# Antibody Fv variants against the ATP synthase epsilon chain

Target, the ATP synthase epsilon chain from Eubacteriales: MATFHLKIIAYDKIFYDDEAVSIVLPAVDGEIQIMANHEEYVIALKEGEVRITTPDGKMIPAVCGSGFVEVSSDNQVEVLVDTIERPEEIDVRRAREAKERVEERMRQHQSKMEYHRNAASLARAMARLKEANKYRH

Starting Fv: VH: QVQLVQSGGGVVQPGRSLKLSCLASGYNFNAHLMNWVKQRPGRGLEWIGRILPRDGEIHYNQDFKDRFTISRDKSKNTLYLQMNSLRPEDTAVYYCARQKLFTLYDWGQGTLVTVSS VL: DIQMTQSPSTLSASVGDRVTITCKASENIIDRLSWYQQKPGKAPKLLIYGTSNLQTGVPSRFSGSGSGTDFTLTISSLQPDDFATYYCGQDSFRSSTFGQGTKVEVK

The site lay mostly on strands. Target Ile9, Val42, Ile43, Ala44, Phe68 and Leu80 offered nonpolar surface, accompanied by the acidic Asp29, Glu40, Glu70, Glu78 and Asp82. Numbering is sequential along each chain shown. Binder residues are marked heavy or light, and unmarked residues belong to the target.

All structures were predicted, and each effect came from comparing computed interfaces, with nothing measured. Each variant was built on the best design so far, called the working design.

1. Heavy p.Phe102Leu + light p.Ile30Asn + light p.Arg94Lys. Heavy Phe102 had rested on Phe68, Glu78 and Leu80, light Ile30 on Asp12, Lys13 and Ile14, and light Arg94 had formed a salt bridge with Asp82. These substitutions kept predicted affinity about the same and were not retained. Heavy Leu102 held only Leu80, light Asn30 kept Lys13 and Ile14, and the salt bridge disappeared. A new hydrogen bond from light Asn28 to the Asp12 backbone may have offset the losses.

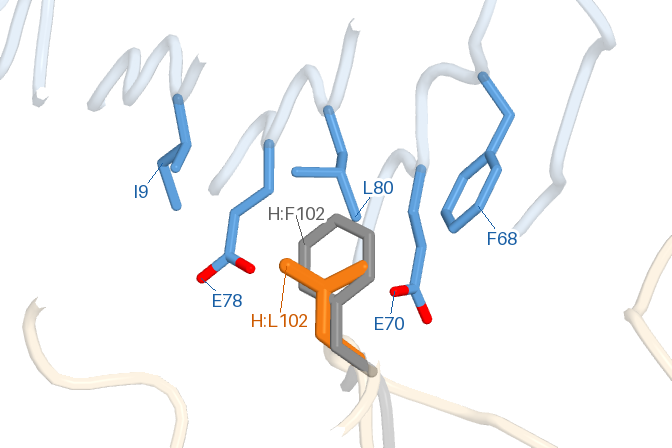
Heavy p.Phe102Leu, old side chain gray and new orange, with target Ile9, Phe68, Glu70, Glu78 and Leu80 in blue. In every panel, a dashed line is a polar contact in that particular model; the text counts only contacts that most of the models share.

2. Heavy p.Leu52Asp + light p.Asn28Tyr + light p.Asp91Phe. Heavy Leu52 had covered Val42, Ile43 and Ala44, while light Asn28 had grazed Tyr11 and Asp12, and light Asp91 had grazed Leu80. The set seemed to hurt modelled binding severely and was dropped. No reliable pose emerged. Burying a carboxylate against nonpolar residues was a plausible cause, though not an isolated one.

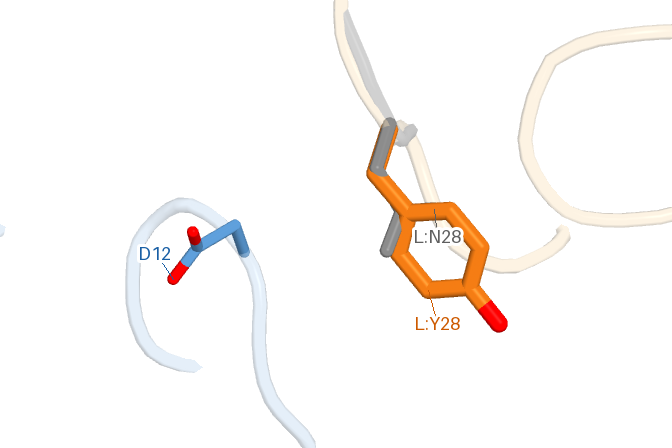
Light p.Asn28Tyr, overlaid on the earlier design's pose, beside target Asp12.

3. Heavy p.Leu52Asn + heavy p.Leu101Asn + light p.Glu27Gln. Heavy Leu52 had lain along Val42 to Ala44, the heavy Leu101 backbone had hydrogen-bonded to Glu70, and light Glu27 had leaned on and hydrogen-bonded to Tyr11. The variant's predicted binding underperformed the working design. Its placement was uncertain, but trading two leucines for amides may have removed useful nonpolar surface.

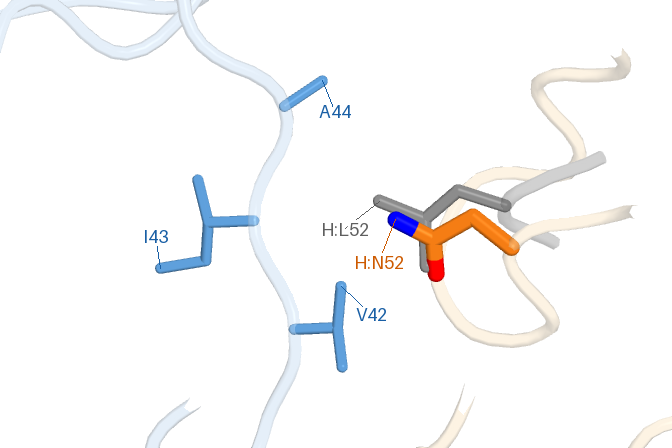
Heavy p.Leu52Asn with target Val42, Ile43 and Ala44.

4. Heavy p.His32Ser + heavy p.Leu52Arg + light p.Glu27Leu. The old residues had met Glu40, the Val42 to Ala44 stretch and Tyr11, respectively. Computed affinity afterwards was greatly reduced, and the complex could not be modelled with confidence. A charge at heavy 52 was again a suspect, alongside the loss of the group that had hydrogen-bonded to Tyr11.

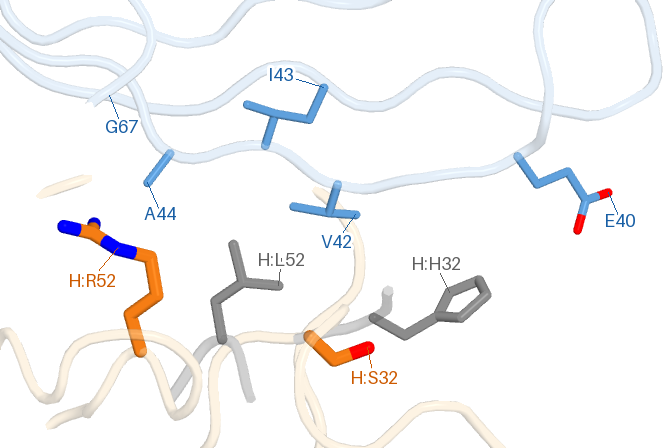
Heavy p.Leu52Arg + heavy p.His32Ser with target Glu40, Val42, Ile43, Ala44 and Gly67.

5. Heavy p.Arg54Met + heavy p.Lys100His + light p.Ile30Asn. Heavy Arg54 had brushed Asp29, Val42 and Ile43, heavy Lys100 had brushed Glu40 and Glu70, and light Ile30 had covered Asp12 to Ile14. Predicted binding worsened sharply, leaving no dependable pose. Since variant 1 had tolerated light Asn30, removing two positive charges near target acids was the likelier explanation.

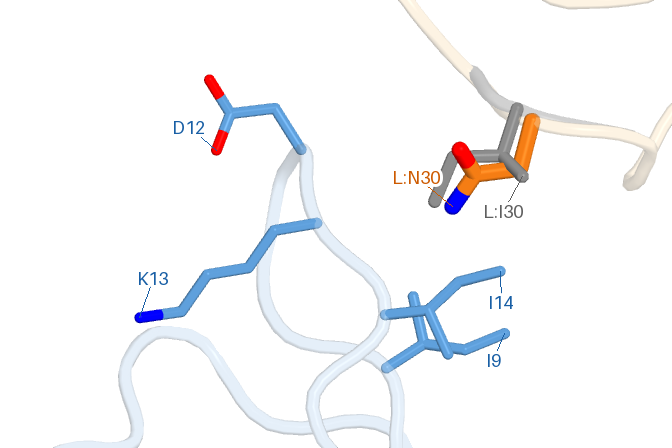
Light p.Ile30Asn, overlaid on the earlier design's pose, with target Ile9, Asp12, Lys13 and Ile14.

6. Heavy p.Leu101Ala + light p.Ile30Lys + light p.Arg94Ser. Heavy Leu101 had bonded to Glu70 through its backbone, light Ile30 had touched Asp12 to Ile14, and light Arg94 had paired with Asp82. Grafting these onto the working design greatly loosened its modelled grip. No trustworthy contacts could be read, though light Lys30 might have been repelled by Lys13.

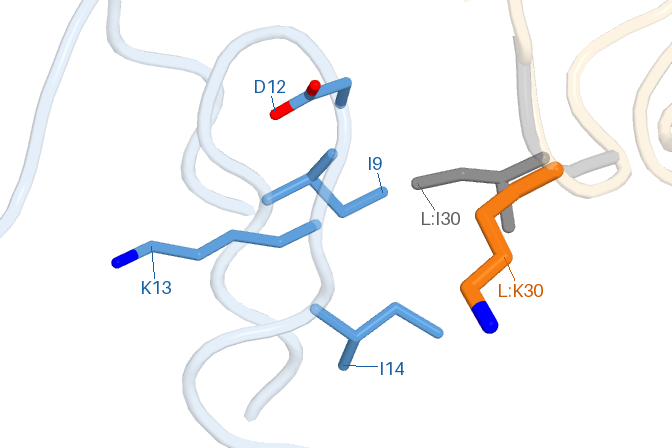
Light p.Ile30Lys, superposed on the earlier design's pose, with target Ile9, Asp12, Lys13 and Ile14.

7. Heavy p.Ala31Gly + heavy p.His32Tyr. Heavy Ala31 had touched Tyr41 and shared a backbone hydrogen bond with Val42, and heavy His32 had rested on Glu40. The pair left expected affinity about unchanged and was not kept. Heavy Gly31 retained only the backbone bond, heavy Tyr32 added a hydrogen bond to Glu40, and heavy Phe102 lost Phe68. Gains and losses probably cancelled.

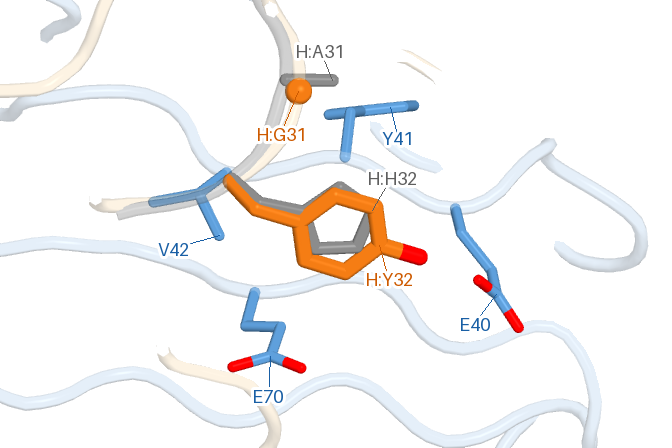
Heavy p.His32Tyr + heavy p.Ala31Gly with target Glu40, Tyr41, Val42 and Glu70.

8. Heavy p.Ala31Trp + heavy p.His32Lys. These replaced the same neighbours of Glu40, Tyr41 and Val42. The pair seemed to help predicted binding, and this became the working design. Heavy Trp31 kept the alanine's contacts and reached Ile43, while heavy Lys32 formed salt bridges with Glu40 and Glu70. Either the larger buried surface or a flexible cation between two acids could have supplied the gain.

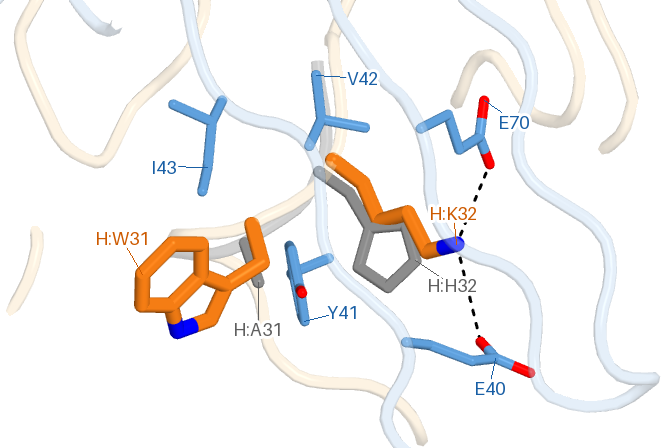
Heavy p.Ala31Trp + heavy p.His32Lys with target Glu40, Tyr41, Val42, Ile43 and Glu70.

9. Heavy p.Lys100His + light p.Asn28Ile + light p.Asp91Val. All three old residues had made marginal contacts: heavy Lys100 with Glu70, light Asn28 with Tyr11 and Asp12, and light Asp91 with Leu80. The variant's computed binding fell short of the working design. Heavy His100 hydrogen-bonded to Glu70, but the new light residues made little or no contact and heavy Phe102 lost Phe68. The hydrogen bond perhaps could not replace the lysine's charge.

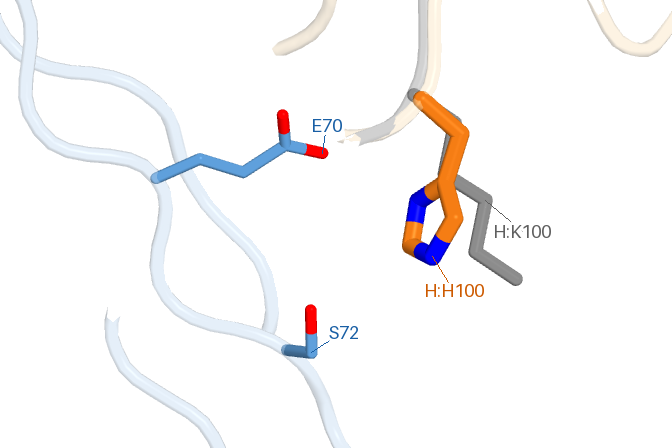
Heavy p.Lys100His with target Glu70 and Ser72.

10. Heavy p.Trp31Ala + heavy p.Asp55Tyr + heavy p.Leu101Phe. Heavy Trp31 had covered Tyr41 and Ile43, heavy Asp55 had skimmed Val28 and Ala44, and heavy Leu101 had engaged Glu70. Predicted affinity was essentially unchanged, so the working design stood. Heavy Tyr55 lay against Val28, Ile43 and Ala44, and heavy Phe101 added Ser72, Gln76 and Glu78. Packing lost at heavy 31, 52 and 102 may have balanced these additions.

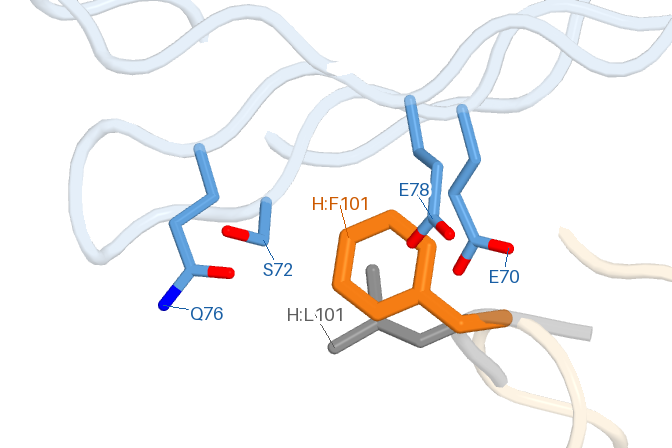
Heavy p.Leu101Phe with target Glu70, Ser72, Gln76 and Glu78.

11. Heavy p.Trp31Ala + heavy p.Leu52Ile + heavy p.Leu101Phe. Heavy Trp31 and heavy Leu101 began as in variant 10, and heavy Leu52 had contacted Val42 to Ala44 and Phe68. Modelled binding improved, and all three were carried forward. Heavy Phe101 now settled against Ile9, Phe68, Glu78, Val79 and Leu80, while heavy Phe102 lost Phe68 and Glu78. Heavy Ile52 held Val42 and Ala44, heavy Ala31 met Glu40 and Tyr41, and heavy Lys32 lost its Glu40 bridge. The ring's more hydrophobic setting probably helped, but variant 10 suggested that this depended on the accompanying residues.

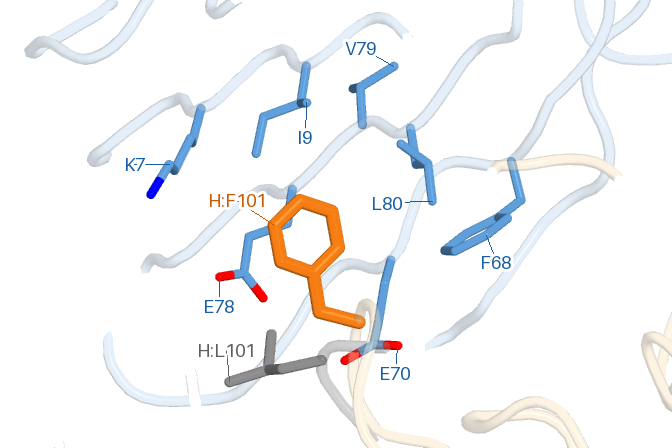
Heavy p.Leu101Phe with target Lys7, Ile9, Phe68, Glu70, Glu78, Val79 and Leu80.

12. Heavy p.Asn30Leu + heavy p.Leu33Met. Heavy Asn30 had shared a backbone hydrogen bond with Val42, and heavy Leu33 had sat on Val42 and Phe68. Adding the pair left the predicted grip much as it was, and neither was kept. Heavy Met33 preserved both contacts, plausibly because it was similarly nonpolar. Heavy Leu30 lost the bond, heavy Lys32 regained Glu40, and heavy Phe101 exchanged Ile9 and Phe68 for Glu70 and Ser72.

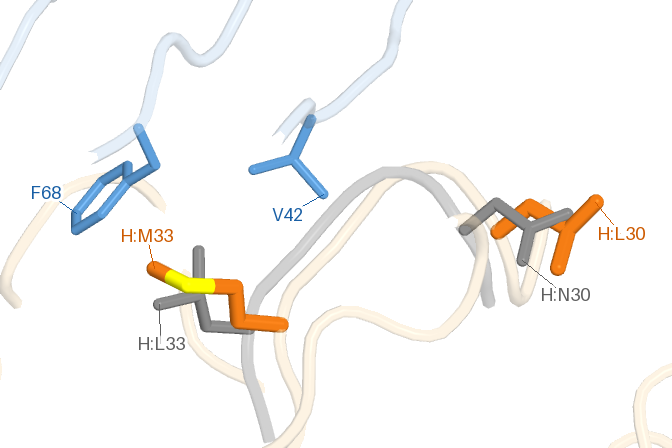
Heavy p.Leu33Met + heavy p.Asn30Leu with target Val42 and Phe68.

13. Heavy p.Lys32Tyr + heavy p.Arg54Gln + heavy p.Phe101Leu. Heavy Lys32 had paired with Glu70, heavy Arg54 had paired with Asp29 and touched Ile43, and heavy Phe101 had occupied the patch around Phe68. The substitutions lowered predicted affinity steeply, and no pose was convincing. Giving up two salt bridges and the aromatic ring together was the likely cost.

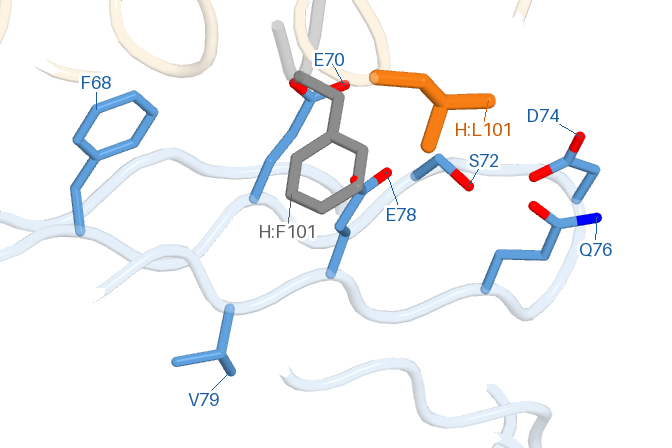
Heavy p.Phe101Leu with target Phe68, Glu70, Ser72, Asp74, Gln76, Glu78 and Val79.

14. Heavy p.Lys32Arg + heavy p.Phe101Tyr + light p.Arg32Gln. The heavy residues had held Glu70 and the Phe68 patch, and light Arg32 had hydrogen-bonded to the Tyr11 backbone. The set appeared to hurt computed binding badly. Heavy Arg32 bridged Glu40 and Glu70 and light Gln32 touched Ile9, but heavy Tyr101 only grazed Asp74 and Glu78, leaving Ile9 and Leu80 to heavy Phe102. The added hydroxyl may have been too polar for that patch.

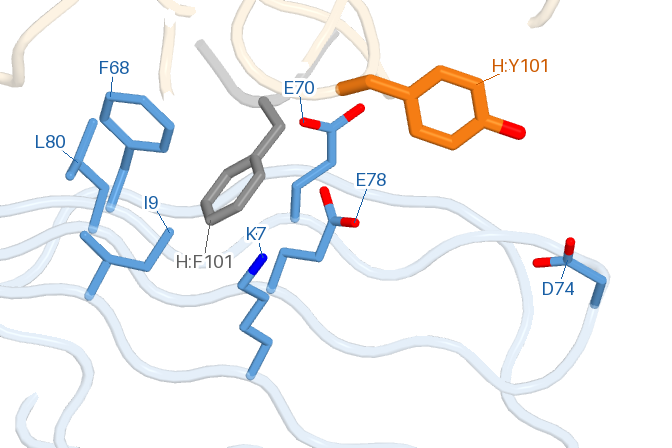
Heavy p.Phe101Tyr with target Lys7, Ile9, Phe68, Glu70, Asp74, Glu78 and Leu80.

15. Heavy p.Ile52Asp + light p.Asp31Glu + light p.Ser92Thr. Heavy Ile52 had covered Val42 and Ala44, while the light residues had just reached Lys7 and Leu80, respectively. The variant's predicted binding fell far below the working design, with no reliable placement. Both light substitutions were conservative, which pointed to the aspartate, as in variant 2.

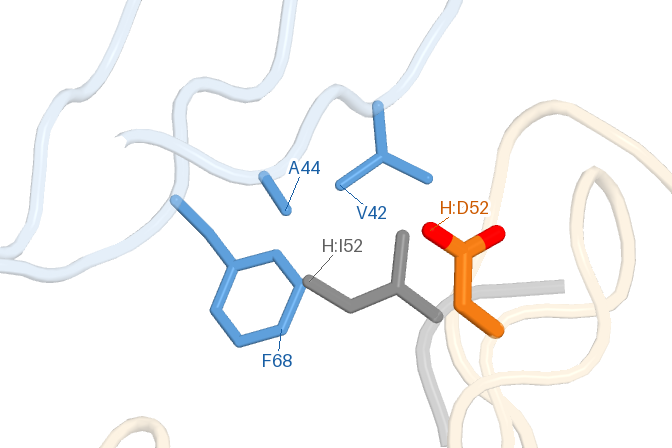
Heavy p.Ile52Asp with target Val42, Ala44 and Phe68.

16. Light p.Asn28Tyr + light p.Ile30Lys + light p.Arg94Glu. Light Asn28 had skimmed Tyr11 and Asp12, light Ile30 had lain on Asp12 to Ile14, and light Arg94 had bridged to Asp82. Expected affinity was much reduced and the pose unresolved. Like charges facing Lys13 and Asp82 offered a possible reason.

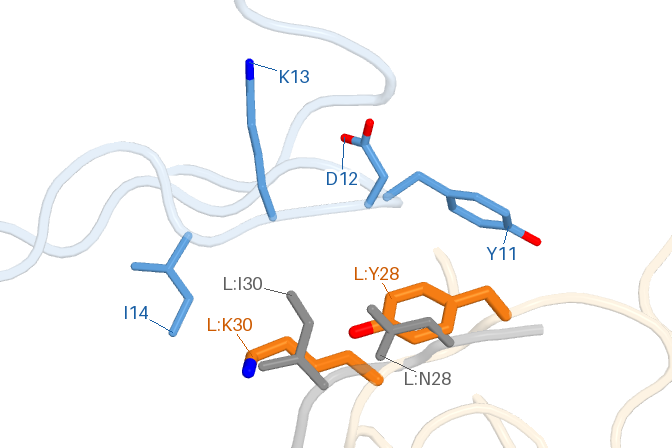
Light p.Ile30Lys + light p.Asn28Tyr with target Tyr11, Asp12, Lys13 and Ile14.

17. Heavy p.Asp55Tyr + heavy p.Phe102Ile + light p.Asp31Asn. Heavy Asp55 had touched Val28 and Ala44, hydrogen-bonding to the latter's backbone, but sat close to the like-charged Asp29. Heavy Phe102 had lacked steady contact, and light Asp31 had grazed Lys7. Predicted binding improved, and the set was kept. Heavy Tyr55 lay against Val28 and Asp29 and hydrogen-bonded to the latter, heavy Ile102 reached Leu80, and light Asn31 brushed Ile14. Relieved repulsion and fresh packing probably outweighed the losses, which included the salt bridge from heavy Arg54 to Asp29.

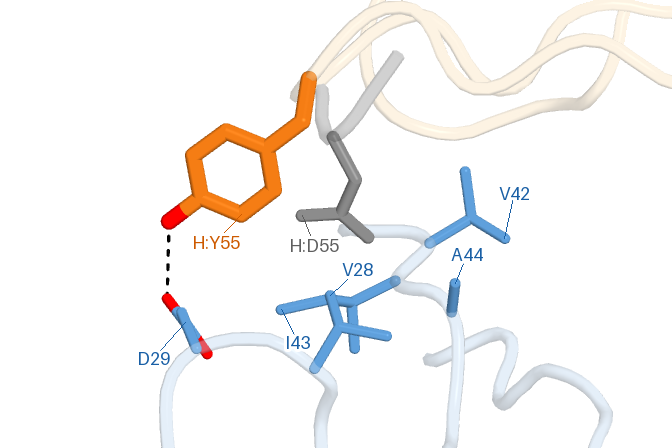
Heavy p.Asp55Tyr with target Val28, Asp29, Val42, Ile43 and Ala44.

Variant 17 was the best design overall: VH: QVQLVQSGGGVVQPGRSLKLSCLASGYNFNAKLMNWVKQRPGRGLEWIGRIIPRYGEIHYNQDFKDRFTISRDKSKNTLYLQMNSLRPEDTAVYYCARQKFITLYDWGQGTLVTVSS VL: DIQMTQSPSTLSASVGDRVTITCKASENIINRLSWYQQKPGKAPKLLIYGTSNLQTGVPSRFSGSGSGTDFTLTISSLQPDDFATYYCGQDSFRSSTFGQGTKVEVK

It carried heavy p.His32Lys + heavy p.Leu52Ile + heavy p.Asp55Tyr + heavy p.Leu101Phe + heavy p.Phe102Ile + light p.Asp31Asn. Its interface was modelled with confidence, and its predicted binding was far better than that of the starting Fv.

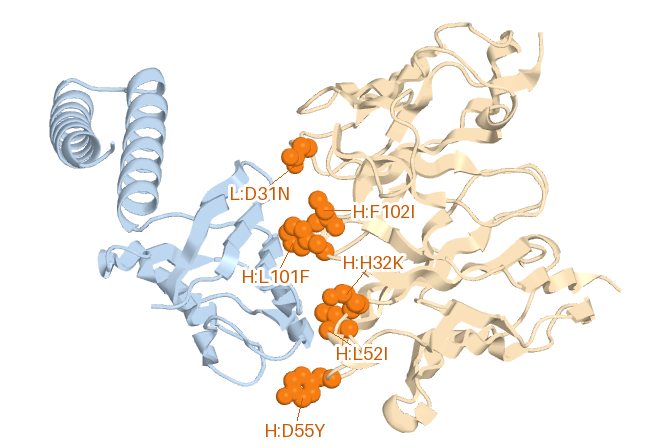
The final complex, target pale blue and binder pale orange, with side chains that differ from the start as orange spheres.

The predictions favored nonpolar contacts on the target's strands, with cations or hydrogen-bond donors facing its acids, although no substitution was tested alone. The nonpolar contacts came from phenylalanine at heavy 101 against Ile9, Phe68 and Leu80, isoleucine or leucine at heavy 52 against Val42 and Ala44, and leucine or methionine at heavy 33, supported by heavy Ile102, light Ile30 and light Phe93. The acids were best met by heavy Lys32 at Glu70, heavy Tyr55 at Asp29 and light Arg94 at Asp82. The predictions disfavored combinations that put polar or charged residues at heavy 52, tyrosine at heavy 101 or lysine at light 30, and those that removed the positive charge at heavy 54, heavy 100 or light 94.